Biochemist: How does a nanobody grip a mostly helical surface where greasy side chains lie among carboxylates, which are costly to bury without a partner? The target is a death domain-containing protein from Flavobacteriales.

Target: MQRILLFGWVFVTFVSCRPEPKETASNDIASFEIETADWAKKVAINSKAQALIENWTEFKSLEASFDALFTVVNREDLSLVIEDLIEKQKVLEASAYPQEFDKPQIKGRQKMFKTFILKVKGDLYYRLDVQPAVKEMISAYNAFRNQFNIMVNNTLDTKLILEQ

Starting nanobody: QVQLVESGGALVQPGGSLRLSCAASGFTATILLHRWYRQAPGKEREWVAGMFRLGIRRSYEDSVKGRFTISRDDARNTVYLQMNSLKPEDTAVYYCNVLYSHNYWGQGTQVTVSS

Backbone model:
């Protein structure tokens, strides 16, 4: 309702002086409004990995800003979130990673995520359809999150094997 | 009950100033993106200003840049629109807007700029 319908219904149906609190959007406004309904949900981080990131303030800050992505309604909102993600990404790059995640695999996923954040910024600047790059950014973010799961599962199994 | 209430609209002369308020209540989670829209008679509702609370980032429609400022008071759970150097073309009903579980709008506040 609020994703596709946020502004399309309201704008098509109202030329009157009395605005109504409506959840739907007009076709004119909806063609420029950002639809989020089919965006992939974030991948869960398992309890082992969550314990290791619990005090990683810079990742938690990035995560909070990324979650706000799902509440954007227009390109202006998206631009604000993207600029914040660029800054949070810089802060994360410079942060003290948990020892278990201070690894090339994690940093490679982070770099891919950063790449698609910047792609979305470029698409906004050139007034292009942002949907493809946003979906790739979400996919890259989810690959980054899942890499934490992969690392904790593989590291334990490797240690057990090598210690025999 | 979830509610948005705008206030502060008035009749002012060109060049004057107003501060609009949007008081939010009944939301169980923190709202991170805030928006002001306006609708002039016979025209479509248009976006005016937005704010992303994380990182304290703001954006404005070109015709209001440098004249309007969006801000927030966390203690009062209220978003403001400070409007300076008002022009007759700023005459409209002003709305605040939040996407939460649904797309919520206030009832609007009338701003009239006329000599």
């Amino acid at each position: 309702m609020q994703r596709i319908l946020l502004f399309g219904w309201v704008f098509v149906t109202f030329v009157s002086c009395r605005p109504e609190p409506k959840e739907t959007a007009s076709n004119d406004i909806a063609s420029f409004e950002i639809e989020t309904a089919d965006w992939a949900k974030k991948v869960a981080i398992n309890s082992k990995a969550q314990a290791l990131i619990e005090n990683w303030t810079e990742f938690k800050s990035l995560e909070a800003s990324f979650d706000a992505l799902f509440t954007v309604v227009n390109r202006e909102d998206l631009s604000l979130v993207i600029e914040d993600l660029i800054e949070k990404q810089k802060v994360l790059e410079a942060s003290a990673y948990p020892q278990e995640f201070d690894k090339p695999q994690i940093k490679g996923r982070q770099k891919m995520f950063k790449t698609f954040i910047l792609k979305v910024k470029g698409d906004l600047y050139y007034r292009l359809d942002v949907q493809p790059a946003v979906k790739e950014m979400i996919s890259a973010y989810n690959a980054f999150r899942n890499q934490f799961n992969i690392m904790v599962n593989n590291t334990l199994d490797t240690k057990l094997i090598l210690e025999q | 009950q979830v509610q948005l209430v705008e206030s502060g609209g008035a009749l002012v002369q060109p060049g004057g100033s107003l501060r609009l308020s949007c008081a939010a209540s009944g939301f169980t989670a923190t709202i991170l993106l805030h928006r002001w829209y306006r609708q002039a008679p016979g025209k479509e509702r248009e976006w005016v200003a937005g704010m992303f609370r994380l990182g304290i980032r703001r954006s404005y429609e070109d015709s209001v840049k440098g004249r309007f400022t969006i801000s927030r008071d966390d203690a009062r759970n209220t978003v403001y629109l400070q409007m300076n150097s008002l022009k007759p073309e700023d005459t409209a009903v002003y709305y605040c807007n939040v996407l939460y579980s649904h797309n919520y709008w206030g009832q609007g506040t009338q701003v009239t700029v006329s000599s």

Structural biologist: Every structure and outcome here is computed, not measured. Numbering runs sequentially along each chain, without an antibody scheme. The binder starts with CDR1 against the target's A68, V72 and D77, CDR2 around its L80 and D84, and CDR3 on its T71 and V73. Swaps always refer to the binder.

Biochemist: What does the first trial, R35H+S101D, do?

Structural biologist: It is expected to reduce affinity sharply. R35 in CDR1 lies against the target's V73 and forms a salt bridge with D77, while S101 in CDR3 has no stable contact. The variant cannot be placed reliably, perhaps because histidine is shorter and mostly uncharged.

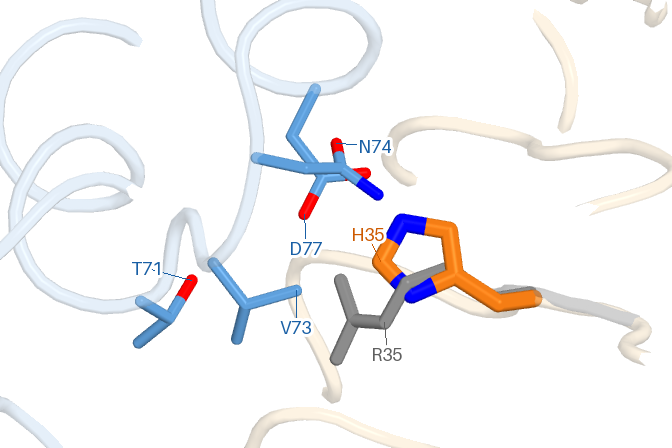
R35H, overlaid on the earlier pose near target V73 and D77, with the old side chain gray, the new orange and target residues blue. Only one of the repeated predictions is pictured each time, with dashes for its possible hydrogen bonds; a bond that most other predictions lack is treated as absent in the text.

Biochemist: And F52I+R57K+H102L?

Structural biologist: A large drop in affinity is expected, with no dependable pose. In CDR2, F52 spans the target's S65, A68, L80, V81 and D84, and R57 pairs with D84. H102 makes no lasting contact. Both CDR2 side chains change shape, so blame is hard to assign.

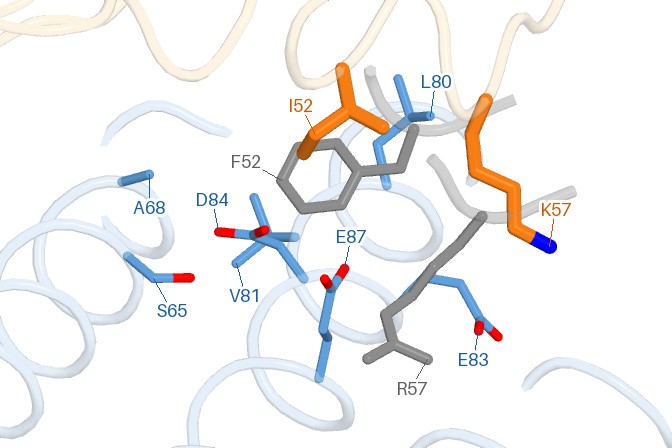
F52I and R57K beside target A68, L80, V81 and D84.

Biochemist: How about M51L+R57H+R58M, all in CDR2?

Structural biologist: These should reduce affinity greatly. The pose shifts, and H57 hydrogen-bonds to the backbone of target D84 but lacks arginine's salt bridge, a plausible cost. Positions 51 and 58 only graze the target's L80, before and after.

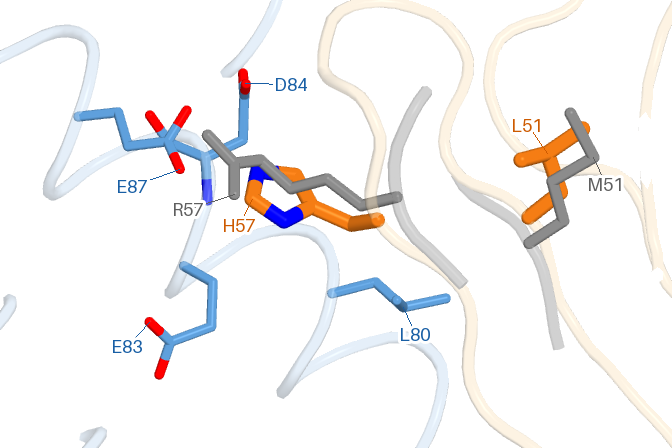
R57H and M51L near target L80, E83 and D84.

Biochemist: What about R35S+F52Y+G55F?

Structural biologist: Affinity is expected to fall steeply, and no credible pose emerges. Serine cannot replace the salt bridge to target D77, tyrosine adds a hydroxyl to a partly greasy contact, and phenylalanine adds bulk where G55 skims target D84. Any could contribute.

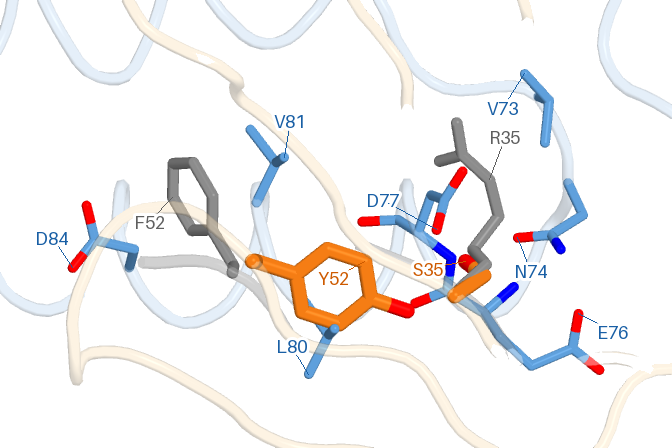
F52Y and R35S, overlaid on the earlier pose near target D77, L80 and V81.

Biochemist: Next, L33N+R35W in CDR1?

Structural biologist: The prediction is a severe reduction in affinity. L33 rests on the target's V72, D77 and V81. Making it polar while removing the neighboring charge probably undermines both packing and pairing, though the model settles on no pose.

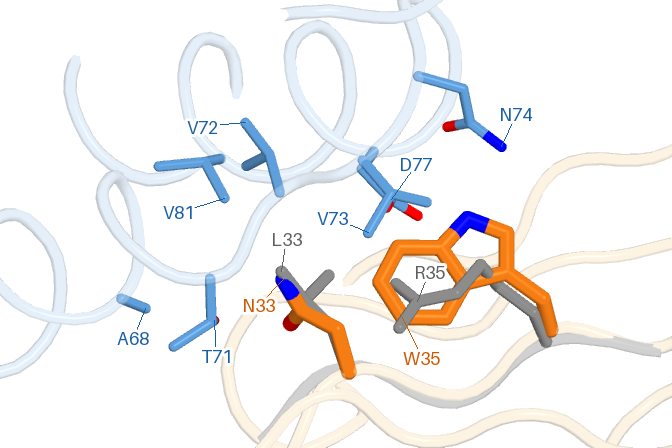
R35W and L33N, overlaid on the earlier pose near target V72, D77 and V81.

Biochemist: What happens with L54N+N103K?

Structural biologist: Much lower affinity is expected, again without a trustworthy pose. L54 in CDR2 covers the target's A64 and S65, which may suit a nonpolar side chain. N103 in CDR3 only brushes target E23, so its contacts say little about lysine's effect.

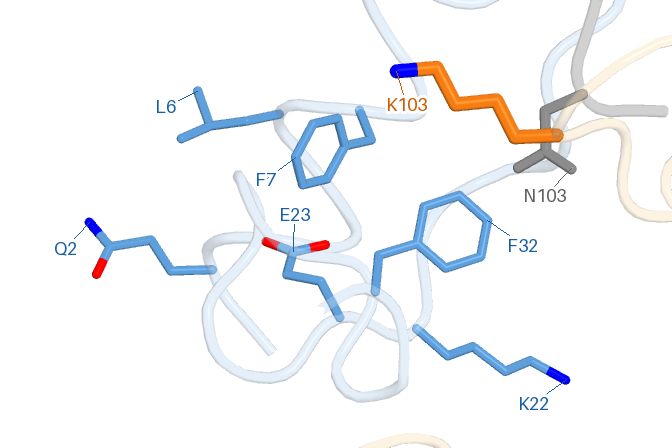
N103K near target K22, E23 and F32.

Biochemist: And F52N+L54Q+N97F?

Structural biologist: This trial is expected to reduce affinity drastically. Amides replace the hydrophobic side chains lying on the target's A64, A68, L80 and V81, which may explain why the binder finds no clear placement. N97 in CDR3 has no consistent target contact to lose.

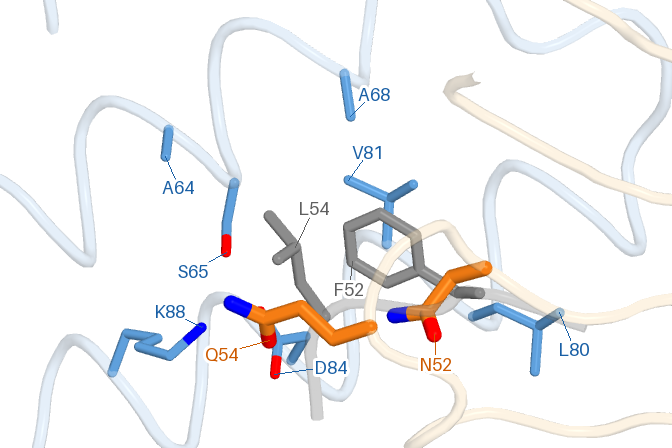
F52N and L54Q, overlaid on the earlier pose near target A64, A68 and L80.

Biochemist: What comes of L32Y+L33I+L99K?

Structural biologist: Together they are expected to enhance affinity, and this becomes the working design. K99 in CDR3 keeps leucine's packing on the target's T71 and V73 while hydrogen-bonding to T36 and the V72 backbone, as suits a greasy stem with a polar tip. In CDR1, Y32 adds target D67 to its A68 contact, and I33 keeps V72 and D77 but loses V81. As the pose shifts, the binder's R57 gains a salt bridge to E87 and its L54 leaves S65. No single swap can be credited.

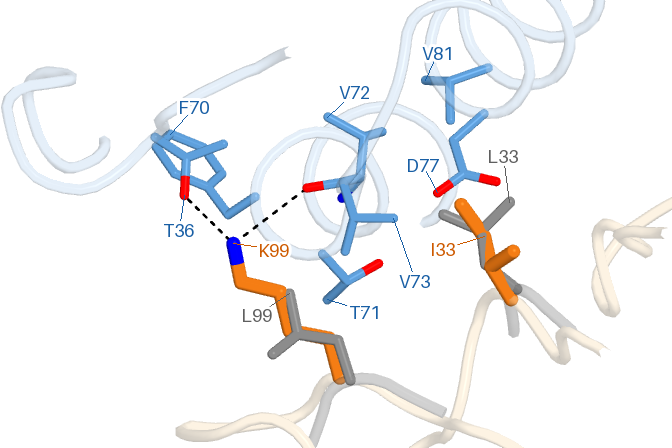
L99K and L33I with target T36, T71, V72, V73 and D77.

Biochemist: On that background, F52L+R57I?

Structural biologist: The pair is expected to reduce affinity. L52 keeps the target's L80, V81 and D84 but no longer reaches S65 or A68. I57 preserves arginine's packing yet forfeits the salt bridges to D84 and E87, possibly leaving those acids poorly partnered.

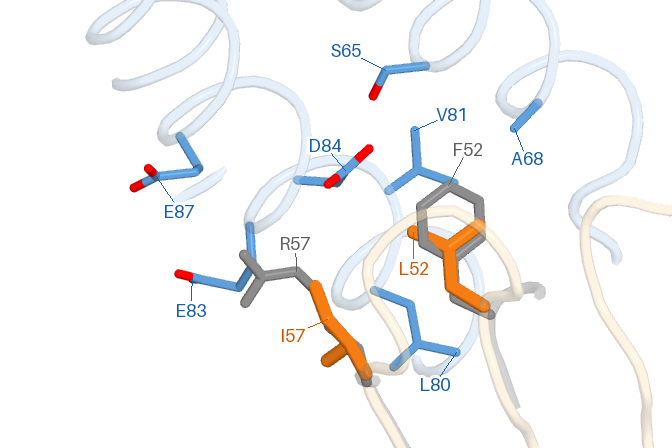
F52L and R57I beside target L80, V81, D84 and E87.

Biochemist: What about G50R+L54P in CDR2?

Structural biologist: Expected affinity drops a long way. Where glycine scarcely meets target L80, R50 packs against it, hydrogen-bonds to N74 and pairs with D77. But the pose moves, the binder's R35, W47 and S59 lose packing on D77, E76 and L80 respectively, and P54 only grazes A64. The new salt bridge may come at the price of crowding.

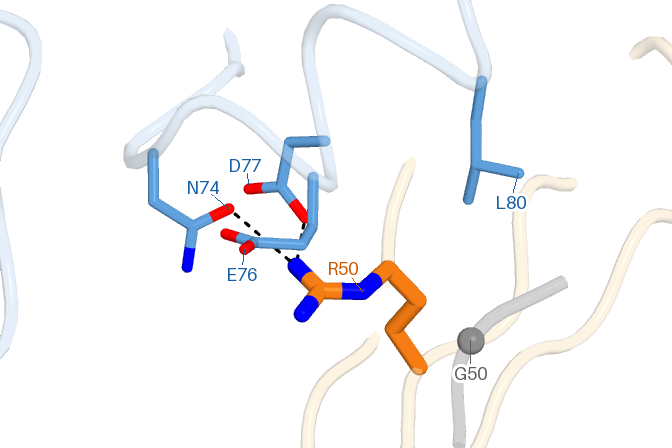
G50R among target N74, E76, D77 and L80.

Biochemist: And F52L+R58T?

Structural biologist: Enhanced affinity is expected, so both swaps join the working design. L52 again holds the target's L80, V81 and D84 while releasing S65 and A68, and position 58 still just brushes L80. The pose shifts, but these contacts don't explain the gain. The comparison does suggest that R57I was the liability in the earlier pair, unless R58T supplies the difference.

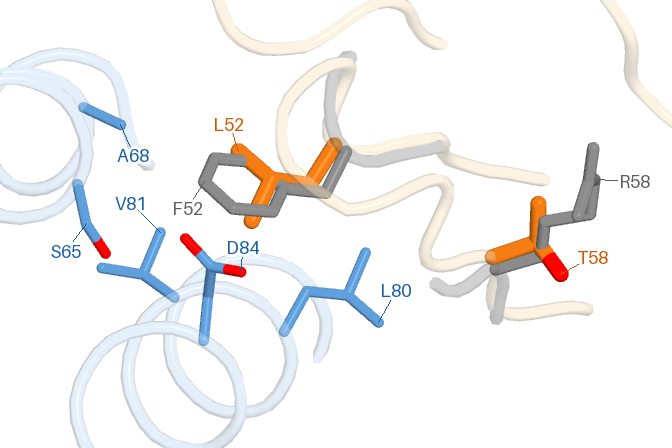
F52L and R58T near target A68, L80, V81 and D84.

Biochemist: How does Y32K+R35K+L52F fare?

Structural biologist: It is expected to reduce affinity heavily, leaving the pose unresolved. Y32 now covers the target's A64, D67 and A68, and R35 also hydrogen-bonds to the T71 backbone. Lysine offers neither the ring nor arginine's forked head, so positive charge alone may not suffice at 35. Phenylalanine at 52 is a weaker suspect, since earlier designs accommodate it.

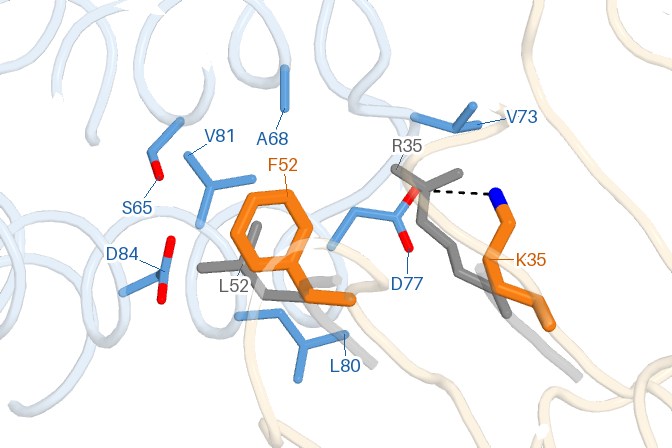
L52F and R35K near target V73, D77, L80 and V81.

Biochemist: What of R57Y+K99R+N103M?

Structural biologist: Affinity is expected to stay about the same, and the working design stands. Y57 keeps its packing and trades the salt bridges for a hydrogen bond to target D84. R99 retains hydrogen bonds to the target's T36 and V72 backbone but loses one to the F70 backbone. R99 and M103 both reach the target's F32, and M103 settles onto V73. Gains and losses may cancel.

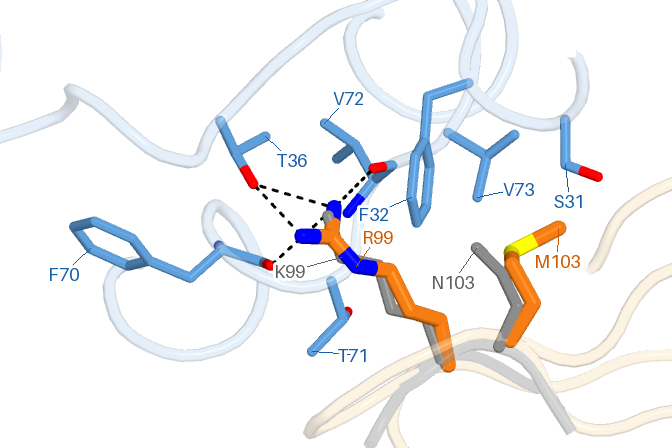
K99R and N103M near target F32, T36, V72 and V73.

Biochemist: Then R35N+S59W+K99Q?

Structural biologist: A major loss of affinity is expected, and no convincing pose remains. Shorter, neutral amides replace the side chains that bond to the target's D77, T36 and loop backbone. Tryptophan may also be too large where S59 in CDR2 meets target L80.

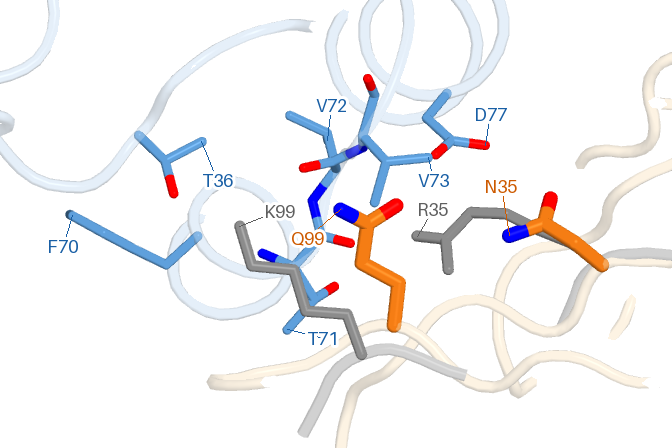
K99Q and R35N, overlaid on the earlier pose near target T36, T71 and D77.

Biochemist: And Y32G+L54N?

Structural biologist: These swaps are expected to reduce affinity. Glycine gives up tyrosine's packing on the target's A64, D67 and A68, making only glancing contact with A68 and T71. N54 exchanges packing on A64 and S65 for a hydrogen bond to the A64 backbone, which apparently doesn't repay the lost coverage.

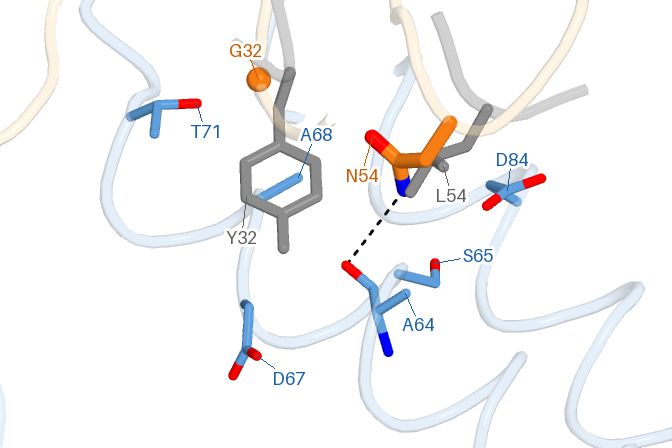
L54N and Y32G beside target A64, S65, D67 and A68.

Biochemist: What does R35I+G50A+R57Q do?

Structural biologist: It should reduce affinity substantially, and the binder's position becomes uncertain. Losing both arginines removes the salt bridges to the target's D77, D84 and E87, a likelier cause than the methyl added at 50 near target L80.

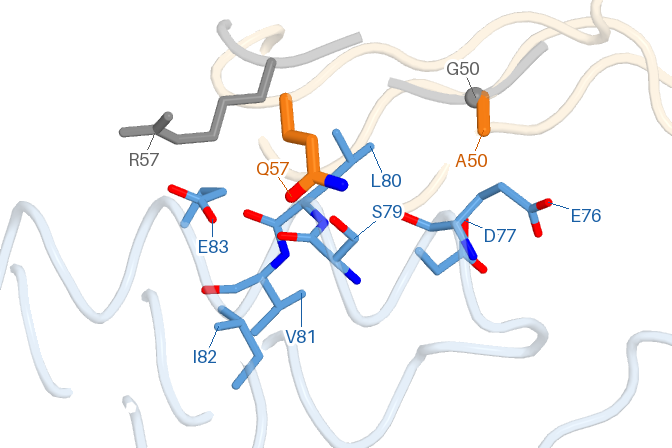
R57Q and G50A, overlaid on the earlier pose near target D77, L80 and E83.

Biochemist: Which design comes out best overall?

Structural biologist: The one carrying L32Y+L33I+F52L+R58T+L99K, which has a confidently modelled interface and is expected to enhance affinity over the start.

Final nanobody: QVQLVESGGALVQPGGSLRLSCAASGFTATIYIHRWYRQAPGKEREWVAGMLRLGIRTSYEDSVKGRFTISRDDARNTVYLQMNSLKPEDTAVYYCNVKYSHNYWGQGTQVTVSS

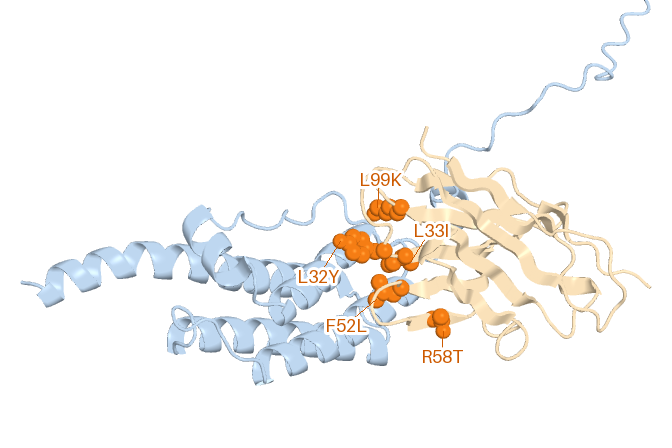
The final complex, target pale blue and binder pale orange, with side chains that differ from the start as orange spheres.

Biochemist: So what does this target want from a binder?

Structural biologist: The predictions favor side chains that pack and pair at once. Keep R35 facing target D77: every variant replacing it loses a reliable pose, though none changes it alone. At 57 they favor arginine for the target's D84 and E87, with tyrosine tolerated alongside other swaps. At 99 they favor a long, positive donor reaching target T36 and the V72 backbone.

Around these, they favor hydrophobic coverage: Y32 over target A68, I33 on V72, L52 on L80 and V81, and L54 on A64, with the framework's W47 against E76. They argue against polar amides at 33, 52 and 54, bulk at 50 or 59, and new salt bridges that displace existing packing, although each warning rests on swaps made in combination.